Fitting a minibinder to an acidic site on a calcium-binding protein

The site on this calcium-binding protein posed a problem of mixed chemistry. Along a helix and its neighboring loop, greasy side chains lay among aspartates and glutamates, so a partner had to cover nonpolar surface without stranding charged groups away from water. Nothing here was measured at the bench: every structure and every outcome was a computational prediction.

The target sequence was: MTERDEEREERIKMEIIVDAYTQDEQAMGWHIYLEEMMDFPFEVRCIDEQEVSPLEEGETVRVIGKPSSEPSLRQQFVTIEWNDREFGVPLSQLEPVEASADTEQAVADWHYWLER

The starting design, a 94-residue minibinder, was: NELEKLEELRKEVLEKMEEAKDEVDEEIYDFYKKEMNEELDFLEEKIKEVEKAGLDSEENRKLFKKYKRLYRFSAEKGLLRVDRQAREEKKAKQ

Predicted starting complex, target first:
């Protein structure tokens, strides 16, 4: 995922982080875009284990929303339902399982941004 | 009434910015507020144009959704800039 995608580059520049000059402004643009484009709820699979998350690779869970604020300038979190609890995990560790086209585009745009 | 929701957001953002006004240099505050309001005015005009053109086409519905999202981003970014500036000025006084 190191290849440049001109359609995705244009969307990021012109629709997601428009006139965002600092990391906090860019994180805000991503938060708003992801929150509004993802169609909650949807199923995801964990593709990467991270210390801030209890999820294991291959585990499927349901994403039910986004937190109202982000704990990090470099990560975007989503709210999952797991063992009758709700808590945030990094979107970077997740891949949608047959979600809507808008949801799949939004998540793919975020993964693309992370690997630039 | 989608426009009404956006105007309510704008009002809420401006009220929160006003709460921080005394903590920010007057010229910087006025600049951020003016820049935000100009962008929101532009986006409001675009939203009205798309509504007038008709939301029975999928292309126009996508534009409408995009402009509403950009409106929200512009408003919340304006508040972020004021709040960040207030925090920076507080640190500089210490």
């Amino acid at each position: 995922m190191t290849e440049r995608d001109e359609e995705r580059e244009e969307r990021i520049k012109m629709e997601i982080i428009v006139d965002a000059y600092t990391q906090d402004e860019q994180a805000m643009g991503w938060h708003i875009y992801l929150e509004e484009m993802m169609d909650f709820p949807f199923e995801v699979r964990c593709i990467d284990e991270q210390e801030v998350s209890p999820l294991e690779e291959g585990e499927t869970v349901r994403v039910i929303g986004k937190p109202s604020s982000e704990p990090s300038l470099r990560q975007q979190f989503v709210t999952i339902e797991w063992n009758d609890r709700e808590f945030g995990v990094p979107l970077s560790q997740l891949e949608p399982v047959e979600a809507s086209a808008d949801t799949e585009q939004a998540v793919a745009d975020w993964h693309y941004w992370l690997e630039r | 009434n989608e426009l009404e929701k956006l105007e309510e957001l704008r009002k809420e953002v401006l009220e929160k910015m006003e709460e921080a006004k005394d903590e920010v240099d007057e010229e910087i505050y006025d600049f951020y507020k003016k820049e935000m309001n100009e962008e929101l005015d532009f986006l409001e005009e675009k939203i009205k144009e798309v509504e007038k053109a008709g939301l029975d086409s999928e292309e126009n519905r996508k534009l409408f959704k995009k402009y509403k999202r950009l409106y929200r981003f512009s408003a919340e970014k304006g508040l972020l800039r004021v709040d960040r500036q207030a925090r920076e000025e507080k640190k500089a006084k210490q």

The binder met the site with its third helix. Each variant was made from the running best and ranked against it.

The first variant, Leu80→Phe in that helix, ranked lower. The ring touched the same target residues as the leucine, Asp24, Glu25 and Met28, but the binder's Glu76 lost Met28 and its Lys77 lost Glu25. The extra bulk may have disturbed its neighbors, and the starting design stayed in place.

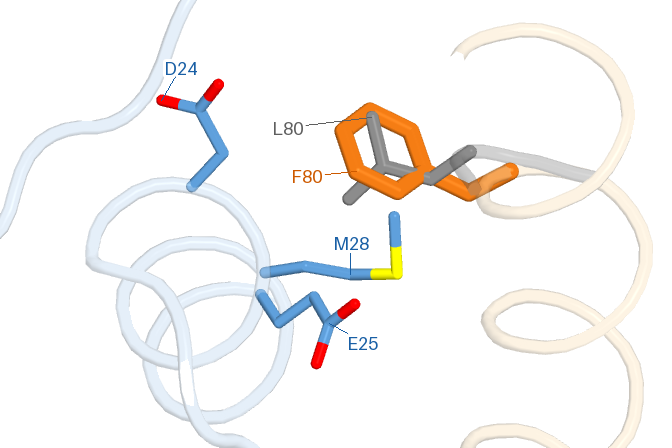
Leu80→Phe beside target Asp24, Glu25 and Met28, with the old side chain in gray, the new one in orange and target residues in blue. Here and below, any dashes link polar atoms that lie close in one sampled model; some don't hold up in repeat predictions, and the text doesn't count them.

Glu7→Arg, in the binder's first helix, ranked higher and became the running best. Neither side chain made steady contact with the target, so the contacts offered no explanation. A more positive binder might have suited the acidic target, but that was only a guess.

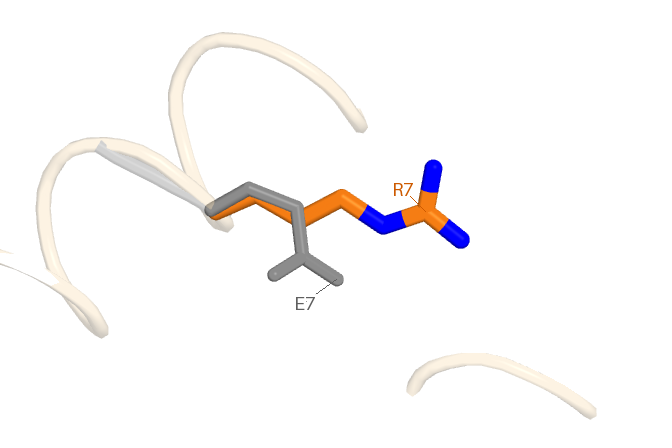
Glu7→Arg, with no target residue near enough to draw.

Arg69→Ile and Glu76→Met, both in the third helix, together ranked higher and were carried forward. The arginine had formed a salt bridge with target Glu15 and rested against Tyr33 and Glu36. Isoleucine gave up the bridge but covered Ile32, Tyr33, Glu36 and Met37. Methionine kept the glutamate's contact with target Met28 and added Ile32, while the binder's Lys68 gained a salt bridge to Glu36. Nonpolar side chains plausibly suited this greasy face, though the credit could not be divided between the mutations.

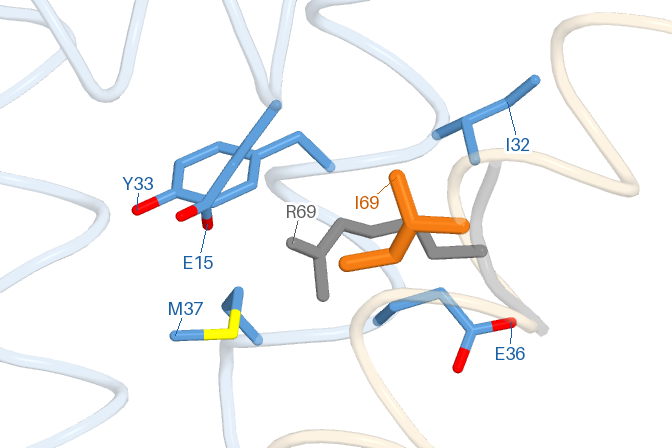
Arg69→Ile among target Glu15, Ile32, Tyr33, Glu36 and Met37.

With Arg72→His and Arg84→Lys, the design ranked far lower. Arg72 had paired with target Glu35 and Glu36, and Arg84 with Asp24 and Glu25, besides hydrogen bonding to Thr22. The variant had no reliable docked structure to inspect. Histidine is short and mostly neutral, and lysine offers fewer hydrogen bonds than arginine, so either could have been responsible.

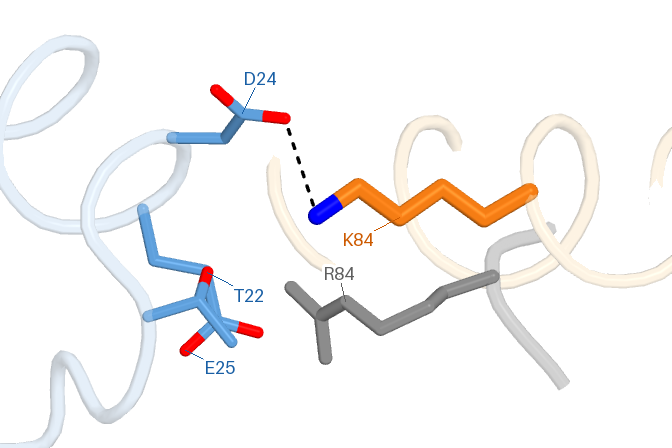
Arg84→Lys near target Thr22, Asp24 and Glu25.

Ile69→Asn also ranked far lower. Asparagine still reached target Ile32 and Glu36 but lost Tyr33 and Met37. Since this mutation came alone, it suggested that a small polar amide was a poor cover for that hydrophobic patch.

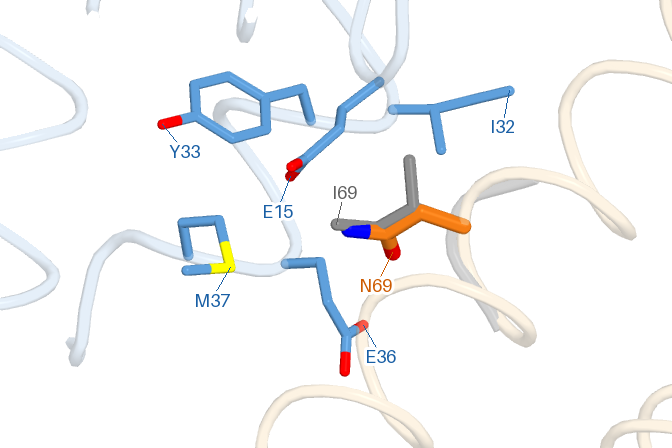
Ile69→Asn with target Glu15, Ile32, Tyr33, Glu36 and Met37.

Combining Ile69→Leu with Arg84→Leu produced a far lower rank. Leu69 kept the isoleucine's partners apart from target Met37. Leu84, however, had no lasting contact, giving up the bonds to Thr22, Asp24 and Glu25. That looked like the larger loss, although a cost from leucine's different branching at 69 could not be excluded.

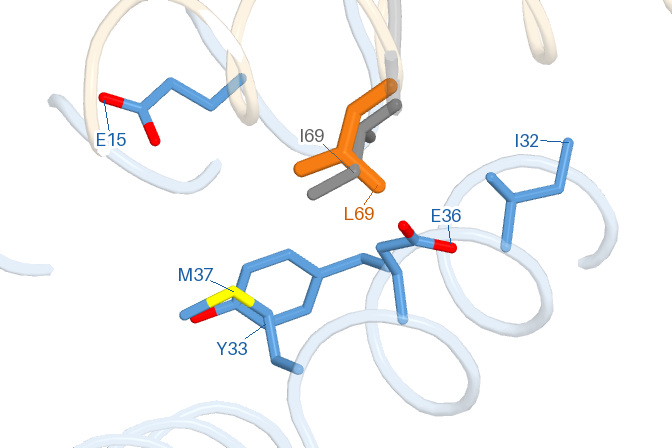
Ile69→Leu with target Glu15, Ile32, Tyr33, Glu36 and Met37.

Arg81→Tyr, further along the third helix than position 69, ranked far lower. The arginine had donated a hydrogen bond to the backbone of target Asp19, lain against Tyr21 and formed a salt bridge with Glu25. Tyrosine only grazed Asp19 and Glu25. A neutral, rigid ring apparently could not serve both the loop backbone and the carboxylate.

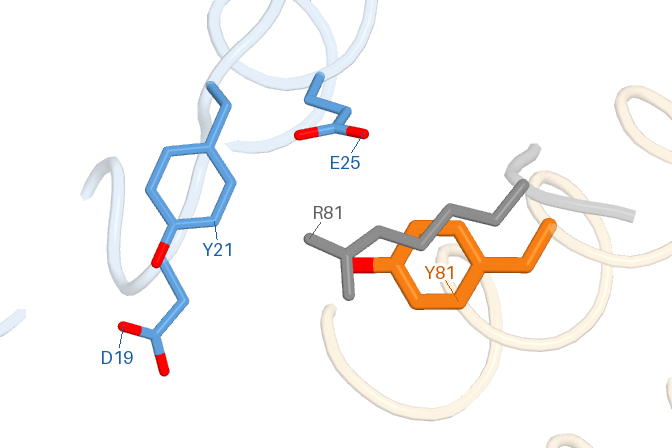
Arg81→Tyr near target Asp19, Tyr21 and Glu25.

In the binder's second helix, Glu35→Lys with Glu39→Asp ranked higher, and both joined the running best. Neither glutamate had held any steady contact. Afterwards, the lysine just brushed target Asp19, and the aspartate still had no partner. Removing a negative charge near Asp19 may have helped, but such sparse contacts left the gain largely unexplained.

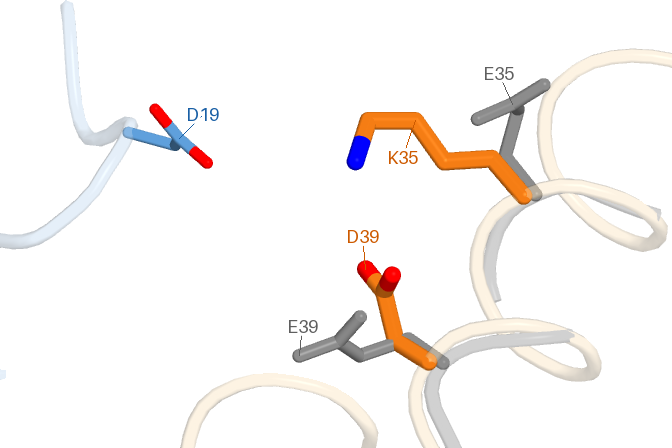
The binder's Glu35→Lys and Glu39→Asp, with target Asp19.

The variant carrying Ile69→Glu and Leu80→Pro ranked far lower. Isoleucine had covered the patch around target Ile32 and Tyr33, and leucine had lain on Glu25 and Met28, but now no placement could be trusted. A carboxylate beside target Glu36 and a proline within the binding helix were each plausible causes.

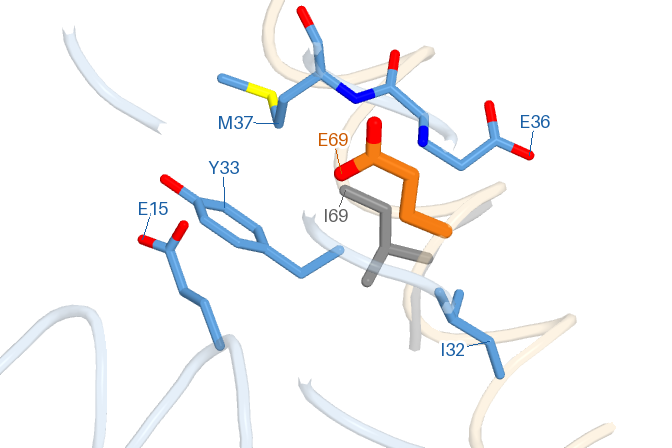
Ile69→Glu, with the variant laid onto the earlier design's pose, near target Glu15, Ile32, Tyr33, Glu36 and Met37.

Lys65→Tyr together with Arg72→His ranked far lower too. The lysine had touched target Met37 and paired with Asp102, while the arginine had engaged Glu35 and Glu36. Again the model found no convincing docking. Both variants containing His72 had now behaved this way, which cast suspicion on it without isolating it.

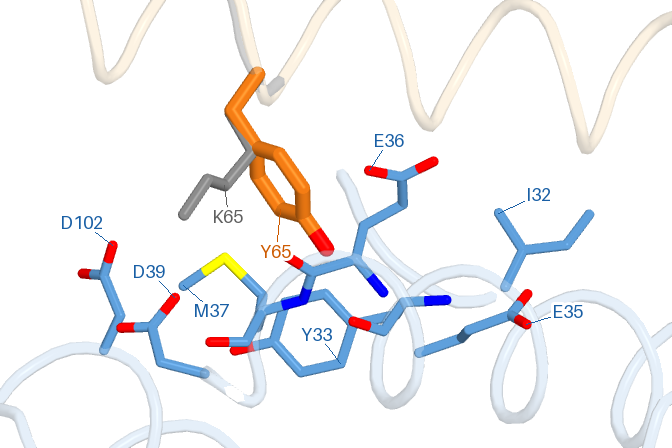
Lys65→Tyr, with the variant laid onto the earlier design's pose, near target Ile32, Tyr33, Glu35, Glu36, Met37, Asp39 and Asp102.

Lys66→His and Leu70→Arg left the rank about level, and were not kept. Histidine leaned on target Glu15 as the lysine had. Leucine had only skimmed Met14, Glu15 and Val18, and arginine found no steady partner. This edge of the interface seemed tolerant.

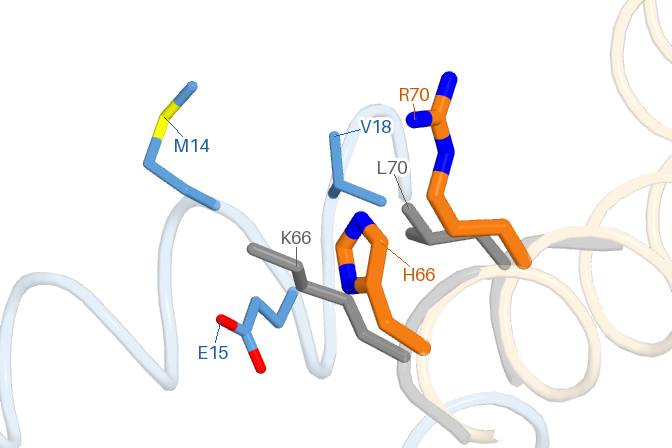
Lys66→His and Leu70→Arg beside target Met14, Glu15 and Val18.

Lys62→Arg, also in the third helix, ranked about the same. A glancing contact with target Asp102 became a salt bridge, but the binder's Lys65 already paired with that aspartate, so another partner may have added little. The lysine stayed.

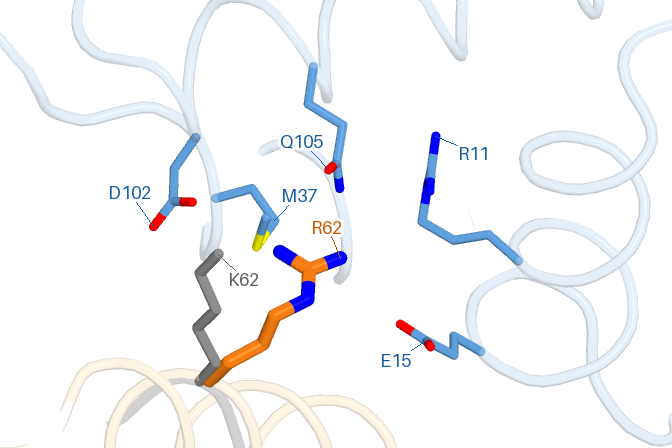
Lys62→Arg with target Arg11, Glu15, Met37, Asp102 and Gln105.

Arg81→Tyr, tried again on the newer running best, ranked far lower. The bonds to the target's Asp19 backbone and to Glu25 again gave way to faint contacts, and the binder's Arg84 lost its hydrogen bond to Thr22. New salt bridges from binder Arg61 to target Asp102, and from Lys65 to target Asp39, evidently did not compensate.

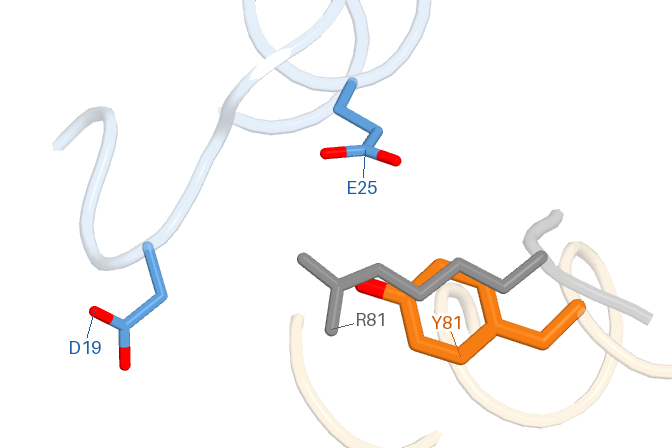
Arg81→Tyr beside target Asp19 and Glu25.

Phe73→Asp with Leu80→Ala ranked far lower. The phenylalanine had sat at the heart of the site, between Ile17, Val18 and Ala20 of the target's loop and Glu25, Met28, Gly29 and Ile32 of its helix. Aspartate scarcely reached this pocket, and alanine lost the leucine's hold on Glu25 and Met28. Stripping away so much nonpolar contact, while putting a charge in a greasy place, probably accounted for the drop.

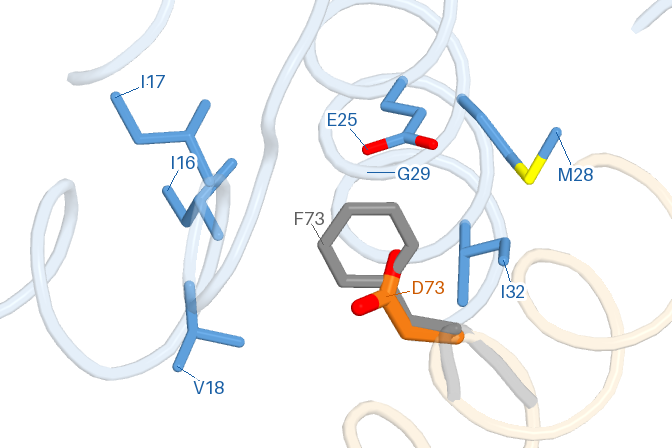
Phe73→Asp among target Ile16, Ile17, Val18, Glu25, Met28, Gly29 and Ile32.

After Ile69→Val, the rank was essentially unchanged, and isoleucine was retained. Valine lost target Met37 but kept Ile32, Tyr33 and Glu36. Set beside the asparagine result, this suggested that nonpolar character mattered more here than reaching Met37.

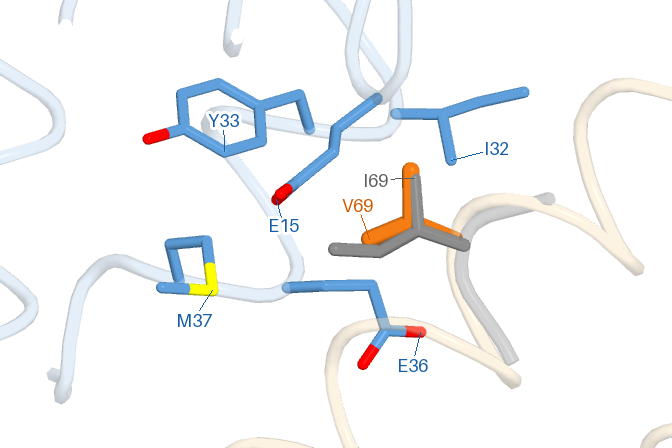
Ile69→Val with target Glu15, Ile32, Tyr33, Glu36 and Met37.

The binder's Lys35→Tyr ranked about even with the running best and was set aside. Where lysine had hardly met target Asp19, tyrosine lay against it and formed a hydrogen bond. The binder's Asp39 also came close to that like-charged residue, perhaps offsetting any benefit.

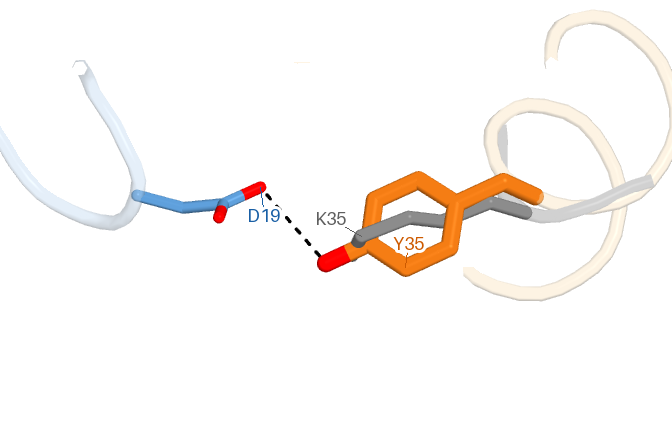
The binder's Lys35→Tyr beside target Asp19.

Lys35→Tyr combined with Arg72→Phe ranked far lower. Tyrosine again hydrogen bonded to target Asp19. Phenylalanine kept the arginine's contact with Ile32 but could not replace its salt bridges to target Glu35 and Glu36, and the binder's Ile69 slipped off Ile32. Because the tyrosine alone had made little difference, losing Arg72 was the likely cause, in keeping with the histidine variants.

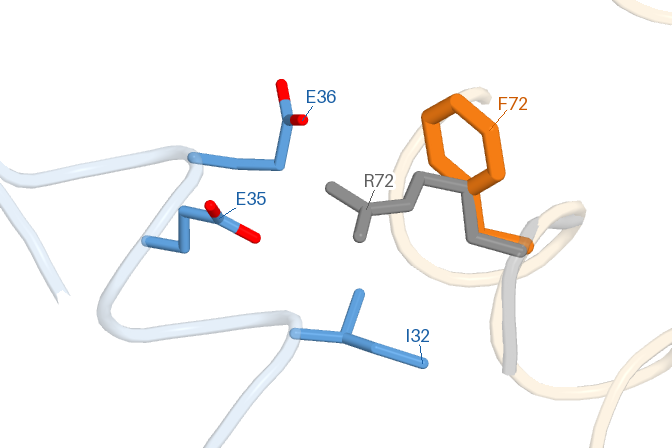
Arg72→Phe near target Ile32, Glu35 and Glu36.

The best design overall therefore carried Glu7→Arg, Glu35→Lys, Glu39→Asp, Arg69→Ile and Glu76→Met. It ranked far higher than the start, and its interface was predicted with confidence.

Its sequence was: NELEKLRELRKEVLEKMEEAKDEVDEEIYDFYKKKMNEDLDFLEEKIKEVEKAGLDSEENRKLFKKYKILYRFSAMKGLLRVDRQAREEKKAKQ

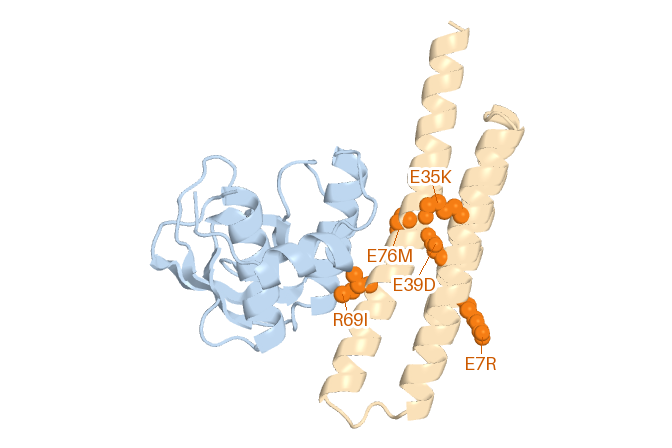
The whole final complex, with the target in pale blue, the binder in pale orange and side chains that differ from the start as orange spheres.

What the predictions favored against this target was a helix with a nonpolar center and positive flanks. At the center, binder Phe73 filled the pocket between loop and helix, and isoleucine or valine at 69 covered target Ile32 and Tyr33. Met76 and Leu80 lay over target Met28, with leucine preferred to phenylalanine at 80. On the flanks, the models favored arginine at 72 for target Glu35 and Glu36, at 81 for the Asp19 backbone and Glu25, and at 84 for Thr22, Asp24 and Glu25. The evidence was most direct for Arg81, since Phe73, Met76, Arg72 and Arg84 were only ever changed alongside another position.

Extra polar bonds at the rim, from binder positions 35 and 62, brought no predicted gain. The changes to avoid, by these predictions, were polar or acidic residues in the greasy center, a ring or proline at 80, and the replacement of any of those arginines where they met the target's acids.